The site on this WhiB family transcriptional regulator from Nonomuraea poses a mixed chemical problem. Aromatic and aliphatic side chains lie beside loops rich in charges and backbone polar groups, so a binder has to cover greasy surface without stranding polar atoms away from water. Every structure and binding outcome here is computed, and none is measured.

Target sequence: MATPDWGWTDWAACRGQDLVLFFGPAGEKQNEKRHREARAVAICDRCPVKLKCRQTAFVLKQDEGVWGGLGEEERKTKRRTWVKAMARQRVRAAV

Starting minibinder, 87 residues: NLTKEEKALLKKMVKSAKKMTKQQLKILTGGKATKKGYKEIDKFFKENEKAFKKAFKKYKKNKDSVLSVMADYMKIGDTQIDKILKQ

Here is the predicted structure of the unmutated complex.
């Protein structure tokens, strides 16, 4: 099976933004992380491909950075719920 | 040349792409990928650092999205997945 298409990234609102806003610098303190992630999430909240981005991060179990409008901790929690929902639908994630 | 901070970010993003590539192999094999397959992904990412650095530099030049960089990294990792699946 071929890998998923990544062409949707062309529409992402994070275009032109600094990478460090989304992946964080080395040695970041928790207050700094919270503030940075909030800034990244605000950009994601206006992104036309936010939900596709979130689904991709859920399927591929991405644990770094801000994806789909979710910081690292919130994404871990919401992925758990998403996995349970996918099991009820009996739909295998295809990536 | 990349700054010290950019090199650290590059390493973090490449490590993230490697983890996602391994997860993709797990999905495509229905959980039946061998330890050899995962080790081949580790080796591939170590041996192809220049390709990942090139993709990072393209992002800097073009001001593309962070997702475009990760997509390029995943496409690079896909070549190794294809080899593992079609051996």
């Amino acid at each position: 099976m071929a890998t998923p298409d990544w062409g949707w990234t062309d529409w992402a609102a994070c275009r032109g933004q600094d990478l460090v806003l989304f992946f964080g610098p080395a040695g970041e303190k928790q207050n700094e992380k919270r503030h940075r992630e909030a800034r990244a999430v605000a950009i994601c909240d206006r992104c036309p491909v936010k939900l596709k981005c979130r689904q991709t991060a859920f399927v591929l179990k991405q644990d770094e950075g801000v994806w789909g409008g979710l910081g690292e901790e919130e994404r871990k929690t919401k992925r758990r719920t998403w996995v349970k929902a996918m099991a009820r639908q009996r739909v295998r994630a295809a990536v | 040349n990349l700054t010290k901070e950019e090199k650290a970010l590059l390493k973090k993003m490449v490590k993230s792409a490697k983890k996602m590539t391994k997860q993709q192999l797990k999905i495509l094999t229905g959980g039946k990928a061998t330890k050899k397959g995962y080790k081949e992904i580790d080796k591939f990412f170590k041996e192809n650092e220049k390709a990942f650095k090139k993709a990072f530099k393209k992002y800097k030049k073009n001001k593309d999205s962070v997702l475009s960089v990760m997509a390029d990294y995943m496409k690079i990792g896909d070549t190794q997945i294809d080899k593992i699946l079609k051996q």

Substitutions are always in the binder. Each variant is made from, and compared with, the working design, meaning the best so far.

## Variant 1: positions 63 and 70

Lys63 to Met with Met70 to Gln is predicted to impair binding severely and is dropped. Loop residue 63 keeps its backbone hydrogen bond to target Gly16, and residue 70 in helix 3 still meets target Phe23 and Trp67. A polar amide may suit those rings poorly, though neither substitution is isolated.

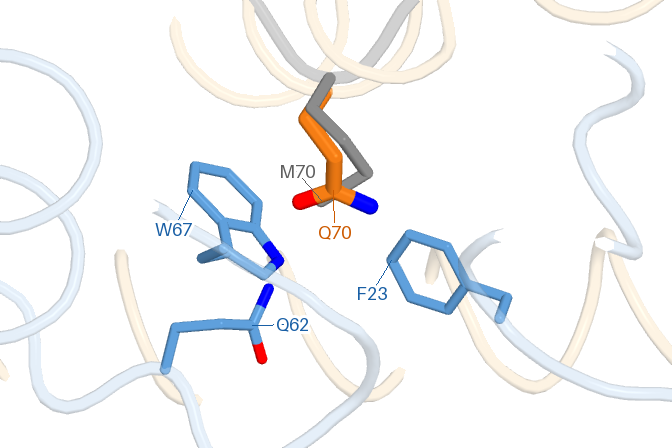
Met70 to Gln beside target Phe23, Gln62 and Trp67, with the old side chain gray, the new one orange and target residues blue. In every panel, a dashed line is a polar contact in that particular model; the text goes by what most predictions agree on, which may be fewer bonds.

## Variant 2: position 67

Leu67 to Pro is predicted to improve binding and joins the working design. Near the start of helix 3, proline keeps target Trp8, Thr9 and Trp67 but gives up Cys14 and Cys53, while binder Lys63 gains a salt bridge to target Asp18. The rigid ring may help position the preceding loop.

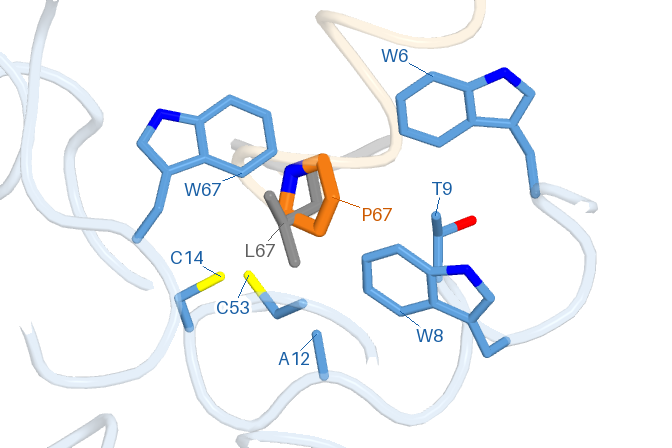
Leu67 to Pro among target Trp8, Thr9, Cys14, Cys53 and Trp67.

## Variant 3: position 23

Gln23 to Pro comes out far behind in the prediction and is discarded. Glutamine hydrogen-bonds to the backbone of target Val59 and rests against Leu60 and Lys61. Proline only grazes Leu60, and the binder shifts on the target. Lacking a backbone NH, proline probably disrupts helix 1.

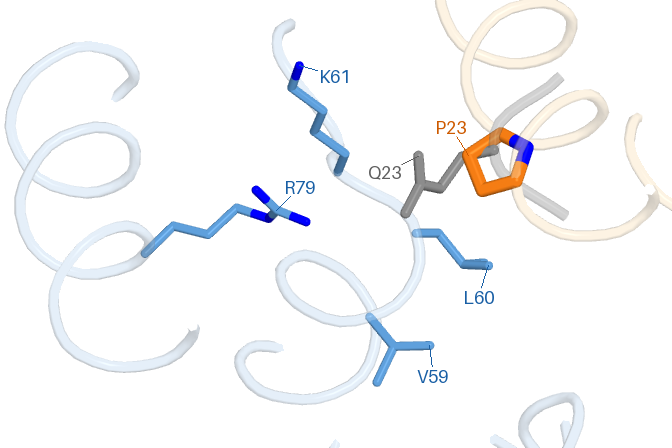
Gln23 to Pro near target Val59, Leu60 and Lys61.

## Variant 4: positions 23 and 64

Gln23 to Trp with Asp64 to Met leaves predicted binding about level, so neither is kept. Tryptophan reproduces glutamine's contacts, suggesting room for bulk, while loop residue 64 remains at the fringe of the interface.

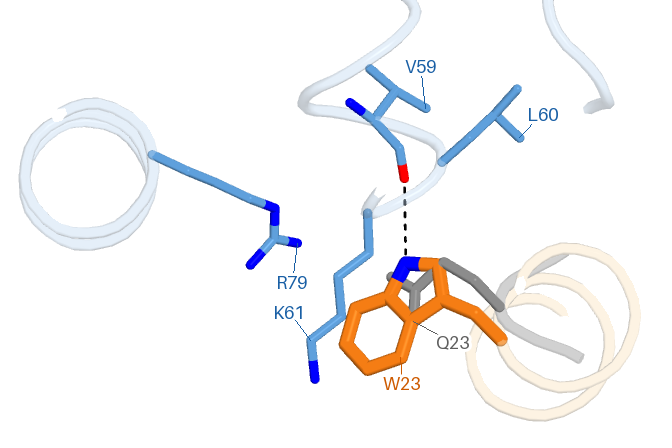
Gln23 to Trp near target Val59, Leu60 and Lys61.

## Variant 5: position 9

Leu9 to Glu is predicted to diminish binding and is set aside. This helix 1 residue gains a hydrogen bond to the backbone of target Val20 but loses Phe23. The bond apparently cannot repay the cost of placing charge on a hydrophobic patch.

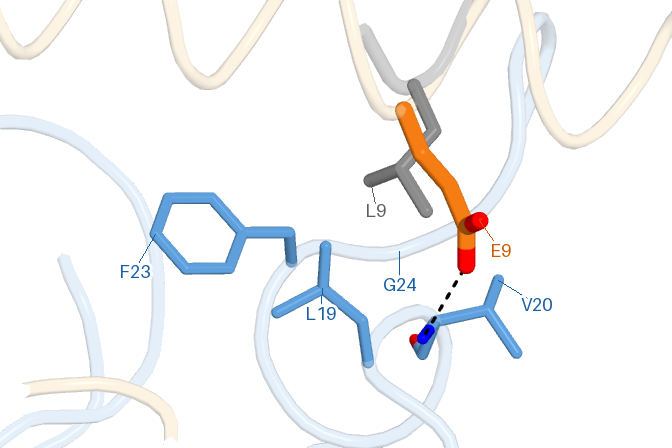
Leu9 to Glu beside target Leu19, Val20 and Phe23.

## Variant 6: positions 15 and 66

With Lys15 to Arg and Val66 to His, the design is expected to be a stronger binder, and both carry forward. In helix 1, arginine forms a salt bridge with target Glu64, where lysine had no lasting partner. In helix 3, histidine loses target Cys14, retains Phe22, Phe23 and Trp67, and hydrogen-bonds to the backbone of the target's own Val66. Either new polar link could account for the gain.

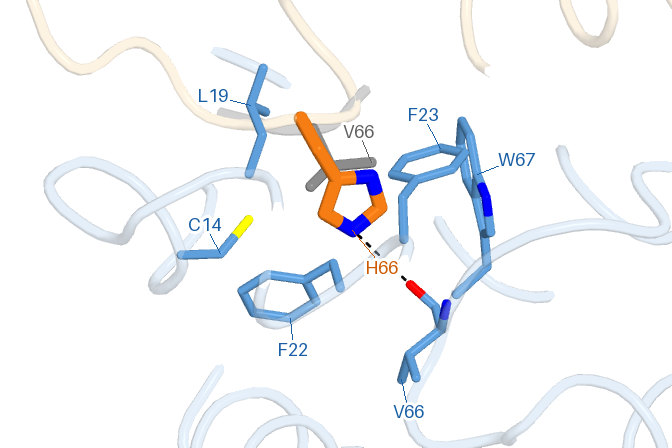
Binder Val66 to His among target Phe22, Phe23, Val66 and Trp67.

## Variant 7: positions 63 and 71

Lys63 to Gly with Ala71 to Gly is predicted to be harmless but brings no gain, and the working design stands. The salt bridge to target Asp18 disappears and contact with target Trp6 fades, while the backbone bond to target Gly16 survives.

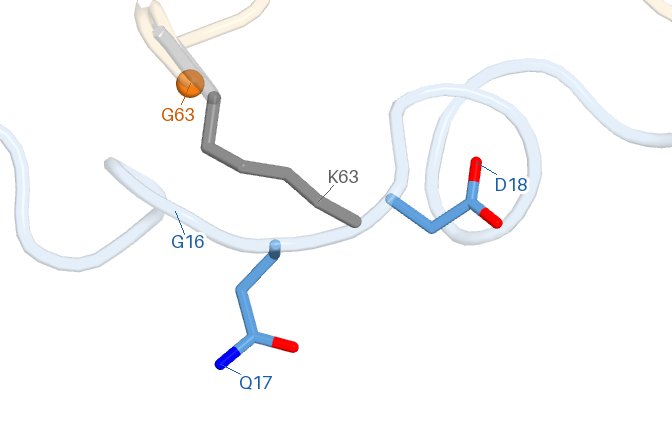
Lys63 to Gly beside target Gly16, Gln17 and Asp18.

## Variant 8: position 71

Alone, Ala71 to Gly makes little predicted difference and is not adopted. Removing this helix 3 methyl leaves only a glancing contact with target Trp6, perhaps tolerated because binder Met20 and Met74 also cover that ring.

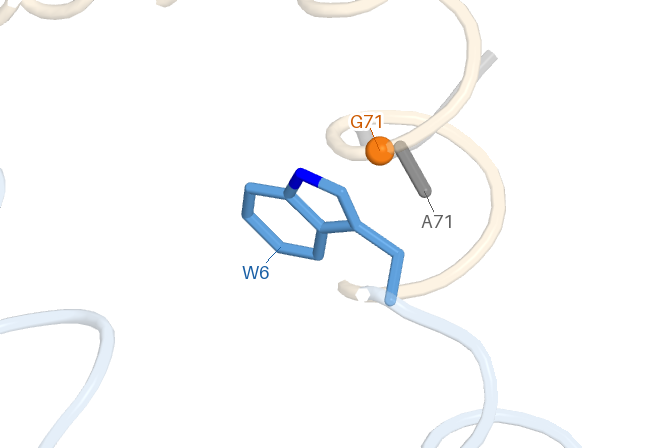
Ala71 to Gly next to target Trp6.

## Variant 9: position 63

Lys63 to Gly by itself also comes out even in the prediction and is left out. Glycine cannot pair with target Asp18, but the backbone bond to target Gly16 needs no side chain. The salt bridge seems dispensable, as ion pairs competing with water often are.

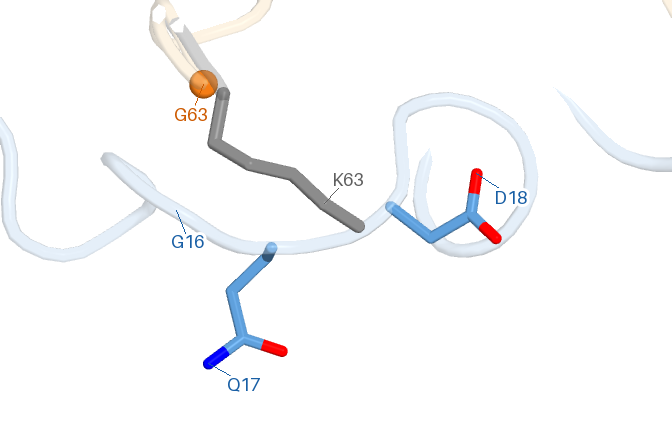
Lys63 to Gly facing target Gly16, Gln17 and Asp18.

## Variant 10: positions 64 and 65

Asp64 to Asn with Ser65 to Glu is predicted to be very harmful and is rejected. Residue 64 stays peripheral, but glutamate loses serine's close fit against target Cys14 and Arg15, and binder Pro67 parts from target Trp67. The longer, charged side chain may not fit this loop, although asparagine could share the blame.

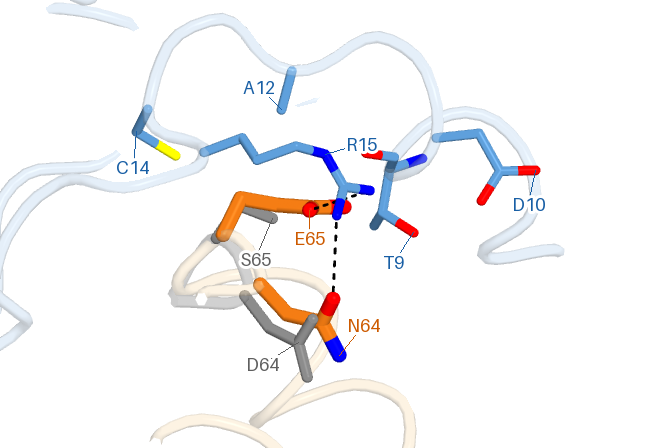
Ser65 to Glu and Asp64 to Asn near target Cys14 and Arg15.

## Variant 11: positions 59 and 86

Tyr59 to Phe with Lys86 to Glu leaves predicted binding essentially unchanged, and neither is retained. Without its hydroxyl, residue 59 in helix 2 loses its hydrogen bonds to the backbone of target Gln17 and Leu19, along with its packing. Residue 86 has no stable target contact either way. The contacts do not explain why the loss costs so little.

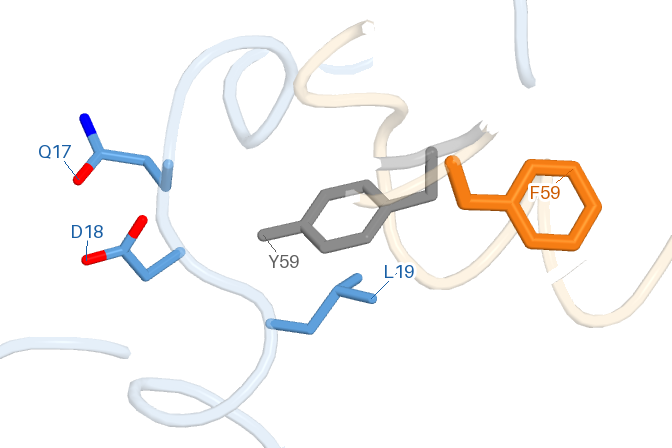
Tyr59 to Phe beside target Gln17, Asp18 and Leu19.

## Variant 12: position 9

Leu9 to Arg is expected to give a weaker binder, so leucine stays. Arginine lies against target Leu19 and Val20 but, like glutamate, misses Phe23. That both charges fall behind suggests a need for hydrophobic contact with this ring.

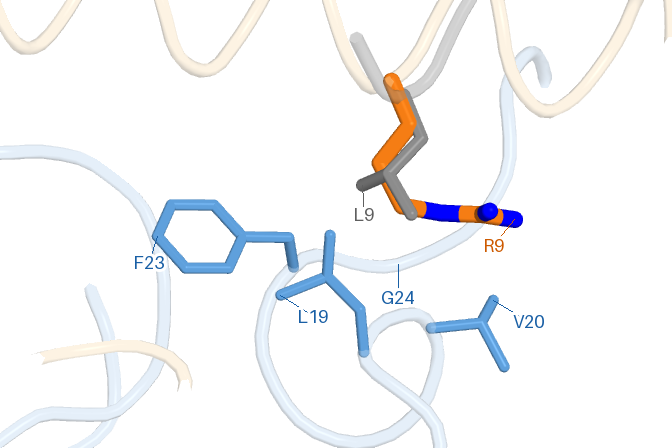
Leu9 to Arg beside target Leu19, Val20 and Phe23.

## Variant 13: positions 8 and 28

Ala8 to Ile with Leu28 to Met, both in helix 1, is predicted to be neutral and is not taken up. Isoleucine settles onto target Ala26, and residue 28 trades target Ala2 for Met1. Binder Met70 meanwhile loses target Phe23, so gains and losses may cancel.

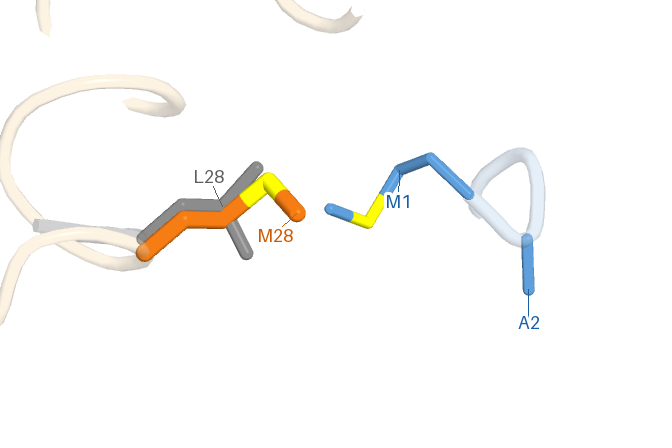
Leu28 to Met near target Met1 and Ala2.

## Variant 14: position 78

Asp78 to Glu roughly ties in the prediction, and aspartate remains. The longer acid in helix 3 still touches target Thr3 but no longer hydrogen-bonds to it, suggesting that this bond contributes little.

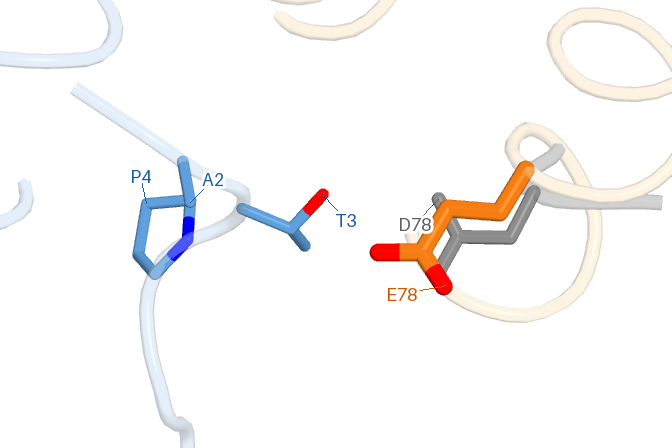
Asp78 to Glu beside target Ala2, Thr3 and Pro4.

## Variant 15: positions 23 and 82

Gln23 to Tyr with Asp82 to Ile is predicted to diminish binding sharply and is dropped. Beforehand, glutamine rests on target Leu60 and Lys61, and the helix 3 aspartate skims target Met1 and Ala2. The variant cannot be placed reliably on the target, so contacts offer no explanation. Since tryptophan is tolerated at 23, bulk alone is an unlikely cause.

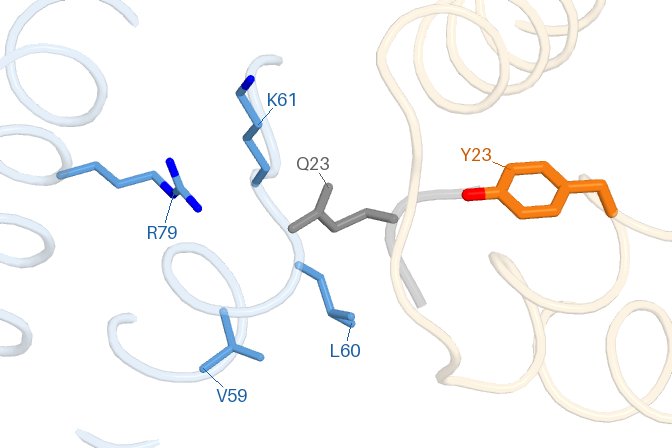
Gln23 to Tyr, overlaid on the working design's pose, near target Val59, Leu60 and Lys61.

## Variant 16: positions 59 and 63

Predicted binding holds steady under Tyr59 to Leu with Lys63 to Gly, and the working design is unchanged. Their side-chain links to target Gln17, Asp18 and Leu19 vanish, while the backbone bond to Gly16 persists. Even together, these side chains appear expendable.

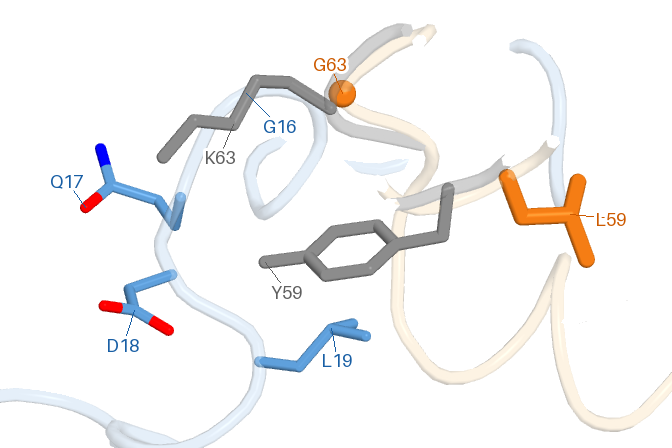
Lys63 to Gly and Tyr59 to Leu along target Gly16 through Leu19.

## Variant 17: position 20

Met20 to Tyr is predicted to impair binding greatly and is discarded. Methionine in helix 1 nestles among target Trp6, Leu60 and Gln62, whereas tyrosine keeps only Leu60. Binder Ser16 also loses its hydrogen bond to target Gln62, and binder Lys19 its salt bridge to target Glu64. The rigid ring probably cannot follow the contours that methionine fits, unsettling neighboring turns.

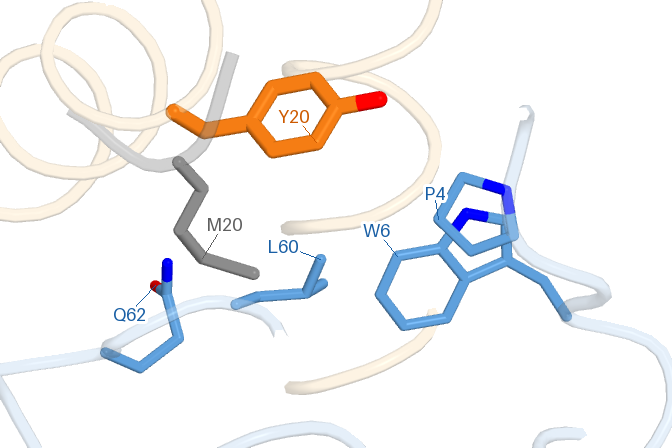
Met20 to Tyr among target Pro4, Trp6, Leu60 and Gln62.

## Final design

The best design overall carries Lys15 to Arg, Val66 to His and Leu67 to Pro. It comes out ahead of the start in the prediction, with a confidently modelled interface.

Final sequence: NLTKEEKALLKKMVRSAKKMTKQQLKILTGGKATKKGYKEIDKFFKENEKAFKKAFKKYKKNKDSHPSVMADYMKIGDTQIDKILKQ

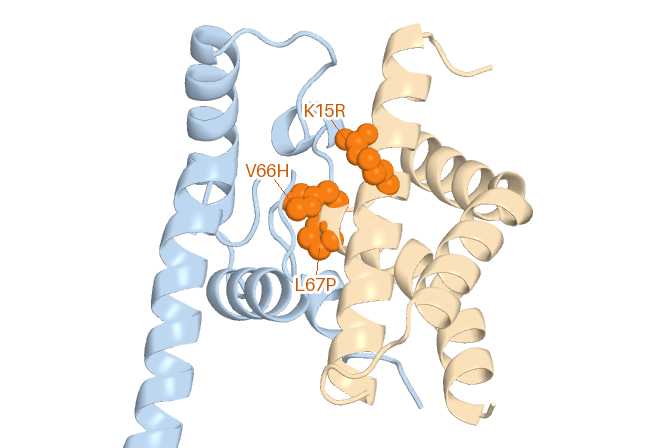
The final complex, with the target pale blue, the binder pale orange and side chains that differ from the start as orange spheres.

The predictions favor nonpolar cover for this target's hydrophobic surface: binder Leu9 on target Leu19 and Phe23, a flexible Met20 between target Trp6 and Leu60, and probably Met70 on target Phe23 and Trp67. They also favor proline at binder position 67 and, as a pair, binder His66 and Arg15, which reach the target's backbone and its Glu64 respectively.

Binder positions 59, 63, 71 and 78 tolerate the conservative or smaller replacements tried. The predictions argue against charge at 9, tyrosine at 20 and proline at 23. Less certainly, because the evidence comes from paired substitutions, they discourage a polar side chain at 70 and a long acidic one in place of the small Ser65.